# Side-chain preferences of a minibinder against an Actinomycetota dehydratase

The target was a dehydratase from Actinomycetota, or possibly one domain of it: MKLTADPVVVPTTGGGYNISYLKSLTVKFAIPAGSTFVSASQSGGSNLGSGAVTVSASGSIVTLSVPGNLAGGTTAILPEVTINLQATGASGTALNAQLFGSSYSSFSIGFTARVTGIPLFGSTDAVTKCYAPTNPILGTTVIS

The starting design was a 93-residue minibinder: MSPLAFRFEAEFFDEDDVRIATFRLDNDGARPSPFRTTTREDGKRVFDLEFYDPDTGQRYSLEIEIAPGVDARLALVLAKIILLLARAFRSRA

Predicted structure:
């Protein structure tokens, strides 16, 4: 399975504040029911700052980590994530690519935004996390 | 008027001016809303809000931890960024 993203435009401002960059972008994907995990990798991407982009697997979760700074005013191209699976379900079974996430401690998407232009504080980090009660399906592959 | 009292409604658009999300925040200071705030013992503010994609009905919960004195309007921009990320991913064979 290959997971790709549309370009992400990082704004320079928000709510009257300056956004210098986003960092530590984390996206979690669920390993589909009806398959077992074999391997995962990432490739490509641009405007992702410094630091090693990684893909890792633990349990039923594949995590994309983008440690670098996604600068405000840039368009970031996220890496393509490849997840290699071994089908275990019967022919005709749907393998659903989904975000993972069940709580703020096991979130789906997260990042830290560096915000400036704050009276008295100057700058600060906004730690932002998101999950869904029912994880969205990003695509479906049917076992042949 | 409470320091946390506000009303806000936003629509988010992609680069082609297609609406990709709608959510509403309000807080009159007296009643629960889909937007909640708490203050941690270290003084940091935690914004907790619920929003959804109007095209699919997909709902999301969002937590933002930030320094005191930051306006809820920042939380909405960060929510837009997360929603764009959540909608941006596609699976292909």
């Amino acid at each position: 399975m290959k997971l790709t993203a549309d370009p992400v435009v990082v704004p320079t401002t928000g709510g009257g504040y300056n956004i210098s960059y986003l960092k530590s972008l984390t996206v979690k994907f669920a390993i589909p029911a009806g398959s077992t995990f074999v391997s995962a990798s990432q490739s490509g991407g641009s405007n992702l700052g410094s630091g090693a982009v990684t893909v890792s697997a633990s349990g039923s979760i594949v995590t994309l980590s983008v440690p670098g700074n996604l600068a405000g005013g840039t368009t970031a191209i996220l890496p393509e994530v490849t997840i290699n699976l071994q089908a275990t379900g019967a022919s005709g079974t749907a393998l659903n690519a989904q975000l993972f996430g069940s709580s703020y401690s096991s979130f789906s998407i997260g990042f830290t935004a560096r915000v400036t232009g704050i009276p008295l504080f100057g700058s600060t980090d906004a730690v932002t996390k998101c999950y869904a009660p029912t994880n969205p399906i990003l695509g479906t592959t049917v076992i042949s | 008027m409470s320091p946390l009292a506000f009303r806000f409604e936003a629509e988010f658009f992609d680069e082609d001016d297609v609406r990709i999300a709608t959510f509403r925040l309000d807080n009159d200071g007296a009643r629960p809303s889909p937007f909640r705030t708490t203050t941690r013992e270290d003084g940091k503010r935690v914004f907790d809000l619920e929003f959804y994609d109007p095209d699919t009905g997909q709902r999301y919960s969002l937590e933002i931890e930030i320094a005191p004195g930051v306006d809820a309007r920042l939380a909405l921009v960060l929510a837009k960024i997360i929603l764009l990320l959540a909608r941006a991913f596609r699976s292909r064979a």

The site consisted mainly of target strands and their adjoining loops. Binder strand 5 paired with target residues V127 to Y131, while strand 6 ran along K2, T4 and L138. Binder helix 1 lay against a largely nonpolar surface that included P11, L25, I109 and F111.

Nothing was measured experimentally; all structures and effects on binding are computational predictions. Each candidate was made from, and compared with, the best design so far, called the reference. Mutations always refer to the binder.

## Strands 5 and 6

The mutation E63R, in strand 5, was predicted to boost binding, and this candidate became the reference. Like glutamate, arginine lay against target Y104 and formed a backbone hydrogen bond with target K129, although binder D48 lost its hold on Y104. Removing a negative charge near a lysine offers no obvious advantage, and the contacts did not explain the gain.

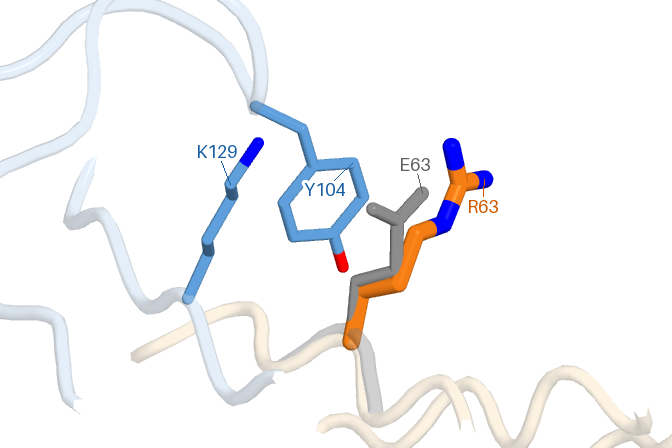
E63R beside target Y104 and K129, with the old side chain in gray, the new one in orange and target residues in blue. Here and below, any dashes link polar atoms that lie close in one sampled model; the text counts only contacts that most of the models share.

I66K+P68A+S91F left predicted binding about the same and was not kept. In strand 5, K66 still met target A126 but no longer T124, while loop position 68 continued to graze target F121. In strand 6, F91 spread across target M1, A97 and G139 to T141 but lost the backbone bond to L138. Gains and losses may have cancelled.

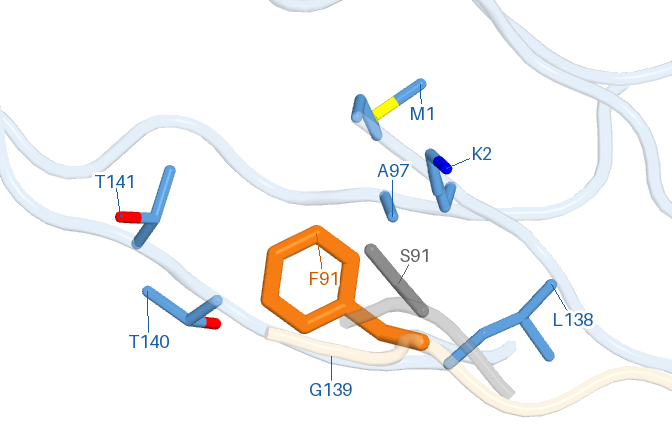
S91F with target M1, K2, A97 and L138 to T141.

F89K, in strand 6, was expected neither to help nor to hurt, so the reference stood. Phenylalanine had nestled among target A5, V27, F29, L78 and L138. Lysine gave up these contacts and took over the backbone bond to target T4 from binder R90, suggesting that the strand had slipped. Why this cost so little was unclear.

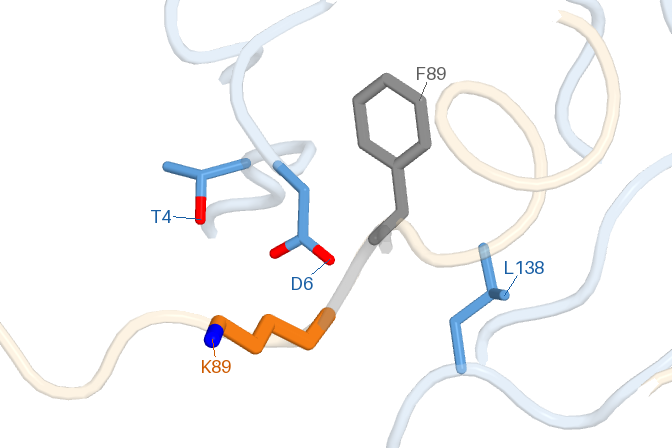
F89K near target T4, D6 and L138, with the old binder laid onto the new pose.

## Helix 1 and the flanking segments

Predicted binding was essentially unchanged by R73S, in helix 1, which was set aside. Serine stayed against target G15 and added a hydrogen bond to its backbone. Such a bond may gain little where water competes for the same groups.

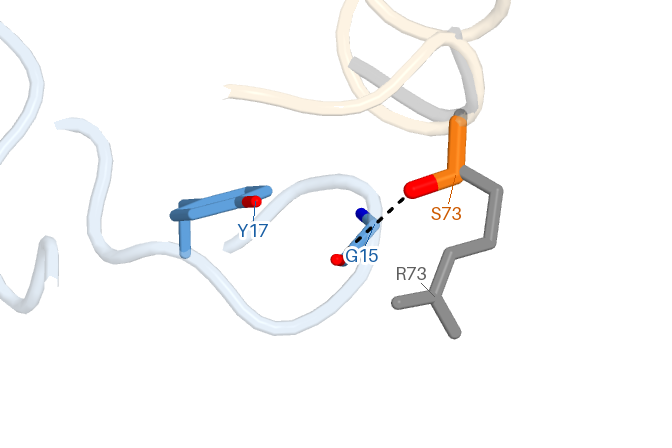
R73S beside target G15 and Y17.

The combination E65D+I81T+R92K also made no appreciable difference to predicted binding and was dropped. D65 retained the strand 5 backbone bond to target V127, which needs no particular side chain. In the helix, the smaller T81 kept target P11 and F111 but lost L22. In strand 6, K92 preserved the backbone bond to target K2 and touched T4, but lacked the salt bridge to E80.

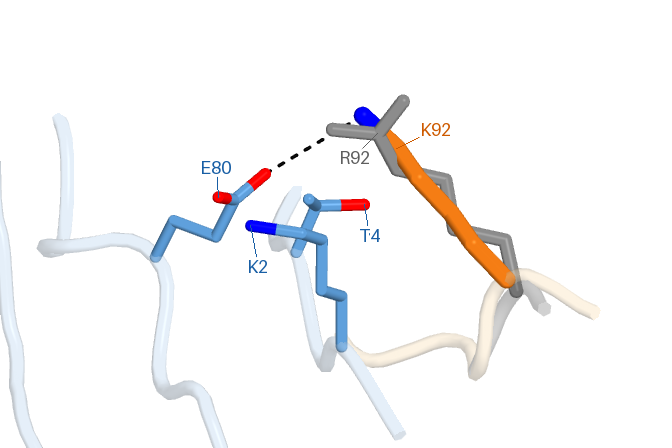
R92K with target K2, T4 and E80.

R73H was expected to have little effect, and the reference was retained. Histidine rested on target G15 just as arginine had, with no new partner for its ring.

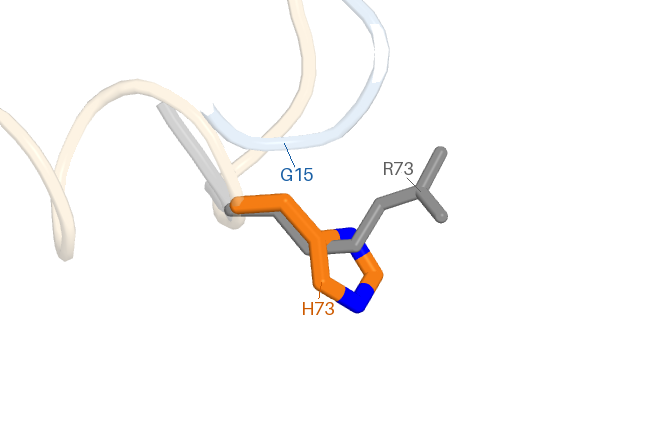
R73H beside target G15.

Nor was R73A predicted to alter binding, and it too was left behind. Even alanine reached target G15. With arginine, serine, histidine and alanine all comparable, this position appeared to depend little on its side chain.

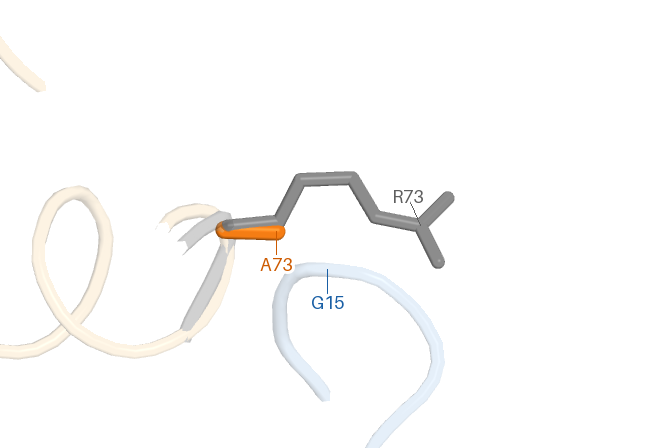
R73A beside target G15.

V70F, in the loop before the helix, was predicted to be neutral and was not adopted. The ring kept valine's contact with target Y17 and exchanged I118 for V115 and T124, apparently trading one modest patch for another.

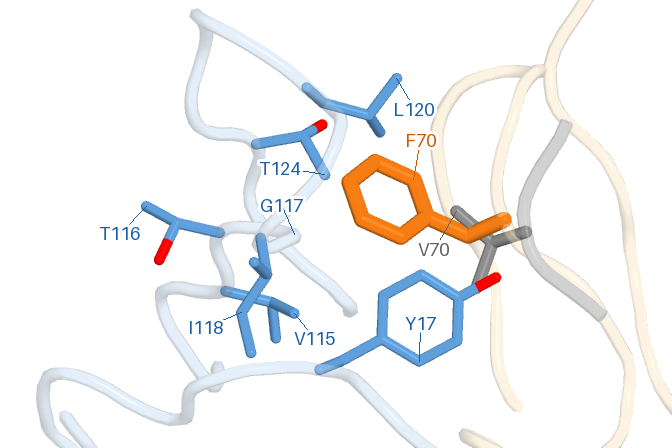
V70F among target Y17, V115 to I118, L120 and T124.

The helix mutation L84R was expected to help, and it entered the reference. Leucine had made no steady contact with the target, and arginine only brushed V9. Nearby, binder L78 moved from target F111 to A113, and binder I82 reached K129. A charged residue may suit this peripheral position better, or the helix may have settled differently; direct contact explained little.

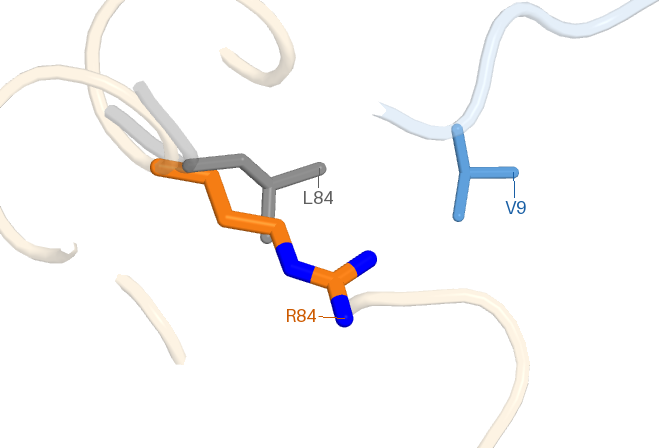
L84R near target V9.

## Strand pairing and the helix core

R92P was predicted to diminish binding and was rejected. Arginine had formed a backbone bond with target K2 and a salt bridge with E80, whereas proline made only glancing contact with K2. Because the earlier candidate containing K92 had lost the salt bridge without a net penalty, the likelier cause was disrupted strand pairing: proline has no amide hydrogen and constrains the backbone.

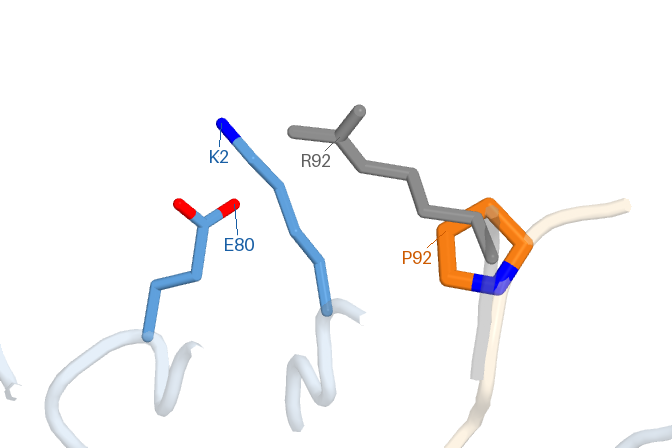
R92P with target K2 and E80.

I82W, in the helix, was expected to hurt severely and was discarded. Isoleucine had fitted among target I109, F111, T128, K129 and C130. Tryptophan added a hydrogen bond to the I109 backbone but lost T128 and K129, while binder L78 and L85 parted from target A113 and I109, respectively. The indole was probably too bulky to let the helix sit closely.

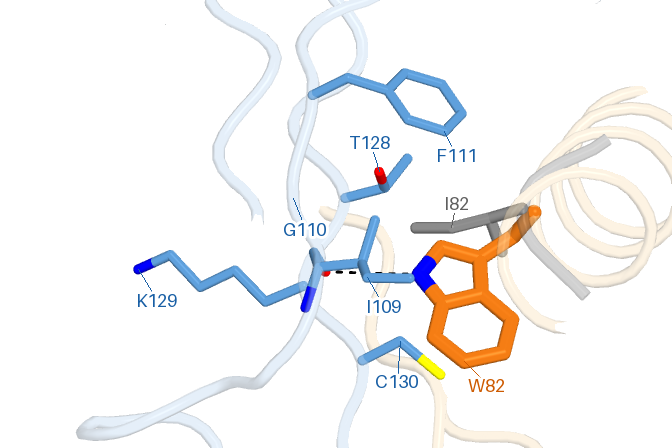
I82W among target I109, G110, F111, T128, K129 and C130.

Binding was predicted to diminish with R90Q, so arginine stayed. Glutamine preserved the strand 6 backbone bond to target T4 but could not reproduce the salt bridge with D6. With no other contact changing, the charge pair was the most plausible explanation.

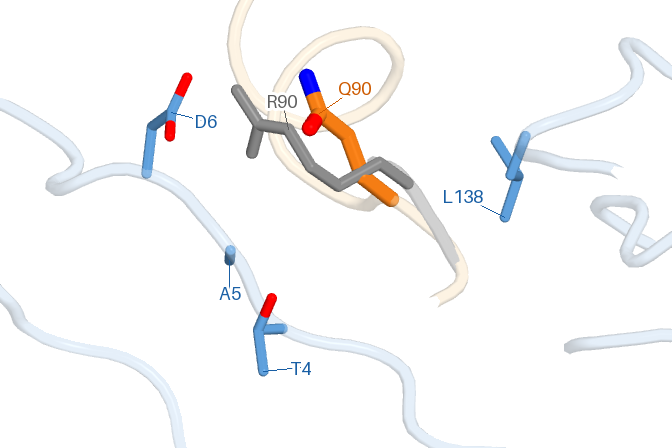
R90Q with target T4, A5, D6 and L138.

Q58Y+D71Y+R90W was predicted to diminish binding greatly and was not carried forward. The pose shifted. In strand 5, Y58 lost target T134 and P136, and in the loop, Y71 touched F121 instead of bonding to Y17. W90 abandoned target T4 and D6 for P136 and L138. Binder S61 also lost its backbone bond to target Y131. Both paired strands were thus disturbed, though no single mutation could be blamed.

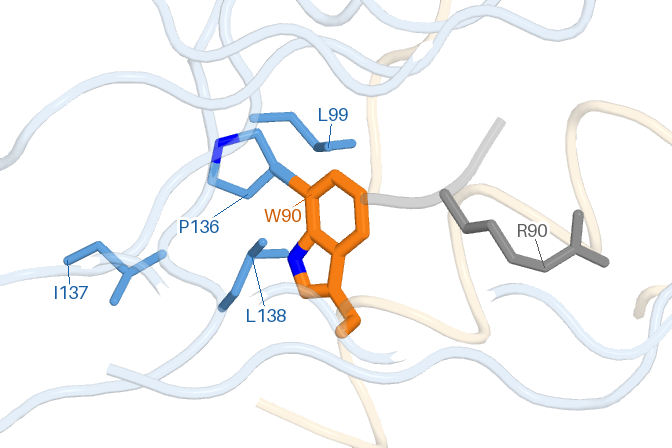
R90W near target L99 and P136 to L138, with the old binder laid onto the new pose.

## The Y104 region and the nonpolar surface

Q58V+S61R+S91A was predicted to boost binding and became the reference. V58 remained against target P136 but gave up the hydrogen bond to T134. R61 kept serine's backbone pairing and contact with target Y131, added a further hydrogen bond to it, and extended to Y104 and P133. A91 retained the backbone bond to target L138 and gained contact with L3. Arginine's long side chain suits aromatic surfaces, and alanine suits a tight nonpolar space, but their contributions were not separated.

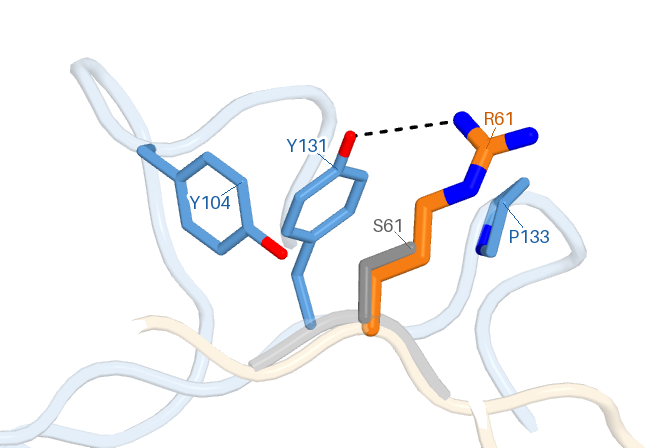
S61R with target Y104, Y131 and P133.

No real change in binding was expected from L49F, in strand 4, and leucine was retained. Both side chains only skimmed target Y104, leaving the larger ring little to engage.

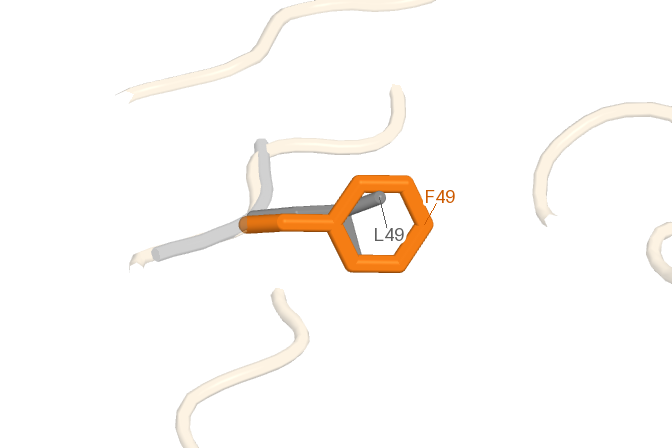
L49F, with no target residue close enough to be drawn.

The helix mutation I82A left predicted binding roughly level and was not taken up. Of isoleucine's target partners, alanine kept only F111. Together with the tryptophan result, this suggested that the position tolerated empty space much better than excess bulk.

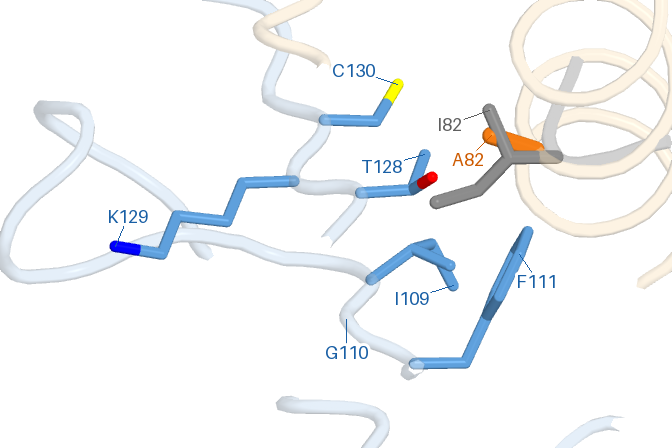
I82A among target I109 to F111 and T128 to C130.

I64S, in strand 5, was expected to hurt badly and was rejected. Serine still touched target T128 and even formed a hydrogen bond with it. However, binder L62 lost target C130, binder L78 lost A113, and binder I82 lost T128. Isoleucine, which favors strands, may have supported the nonpolar packing between strand and helix in a way that serine could not.

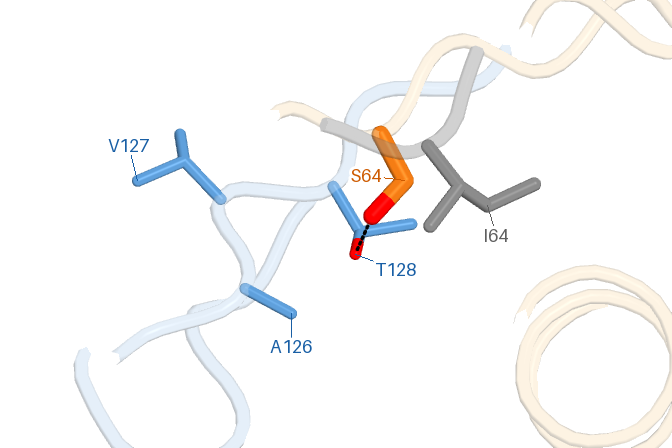
I64S beside target A126, V127 and T128.

F89L was predicted neither to boost nor to diminish binding, and the reference was unchanged. Leucine kept target V27 and gained I109, but lost A5, F29, L78 and L138; binder A88 also lost its backbone bond to target D6. As with lysine, the ring's extensive contacts appeared dispensable.

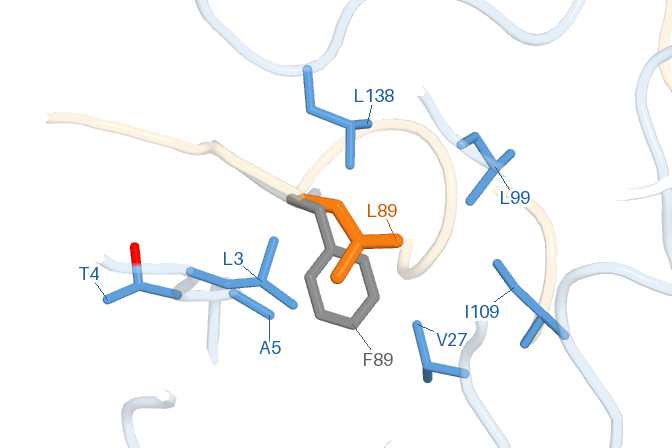
F89L with target L3, T4, A5, V27, L99, I109 and L138.

## The resulting interface

The best design carried Q58V+S61R+E63R+L84R+S91A. It was predicted to bind far better than the starting design, with a confidently modelled interface.

Its sequence was: MSPLAFRFEAEFFDEDDVRIATFRLDNDGARPSPFRTTTREDGKRVFDLEFYDPDTGVRYRLRIEIAPGVDARLALVLAKIILRLARAFRARA

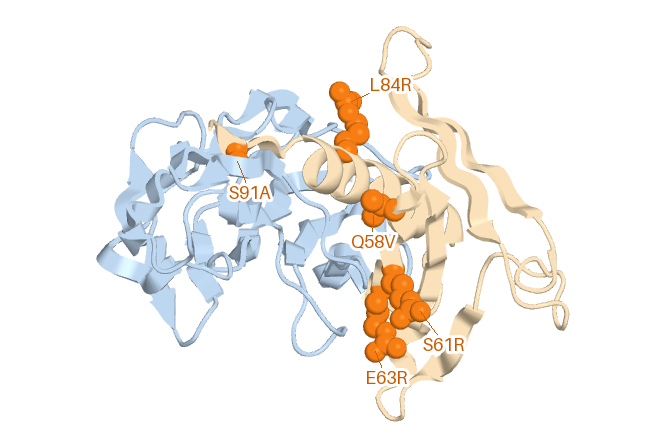
The whole final complex, with the target in pale blue, the binder in pale orange and side chains that differ from the start as orange spheres.

## What the target wants from a binder

The predictions favored intact backbone pairing along both strands: binder positions 61, 63 and 65 with target Y131, K129 and V127, and binder positions 90 to 92 with target T4, L138 and K2. Among side chains, they favored isoleucine at binder position 64, against target T128, and arginine at 90, opposite target D6. Arginine was also preferred at 63 and 84, for uncertain reasons, and V58, R61 and A91 were favored as a group.

The helix covered the surface around target I109 and F111 with aliphatic residues, and a small or medium one sufficed at binder position 82. Binder positions 49, 70, 73 and 89 accepted every substitution tried. The predictions argued against a bulky ring at 82, a small polar residue at 64, proline at 92, loss of the positive charge at 90, and aromatic residues introduced together at 58, 71 and 90. A new hydrogen bond did not compensate for disturbed packing.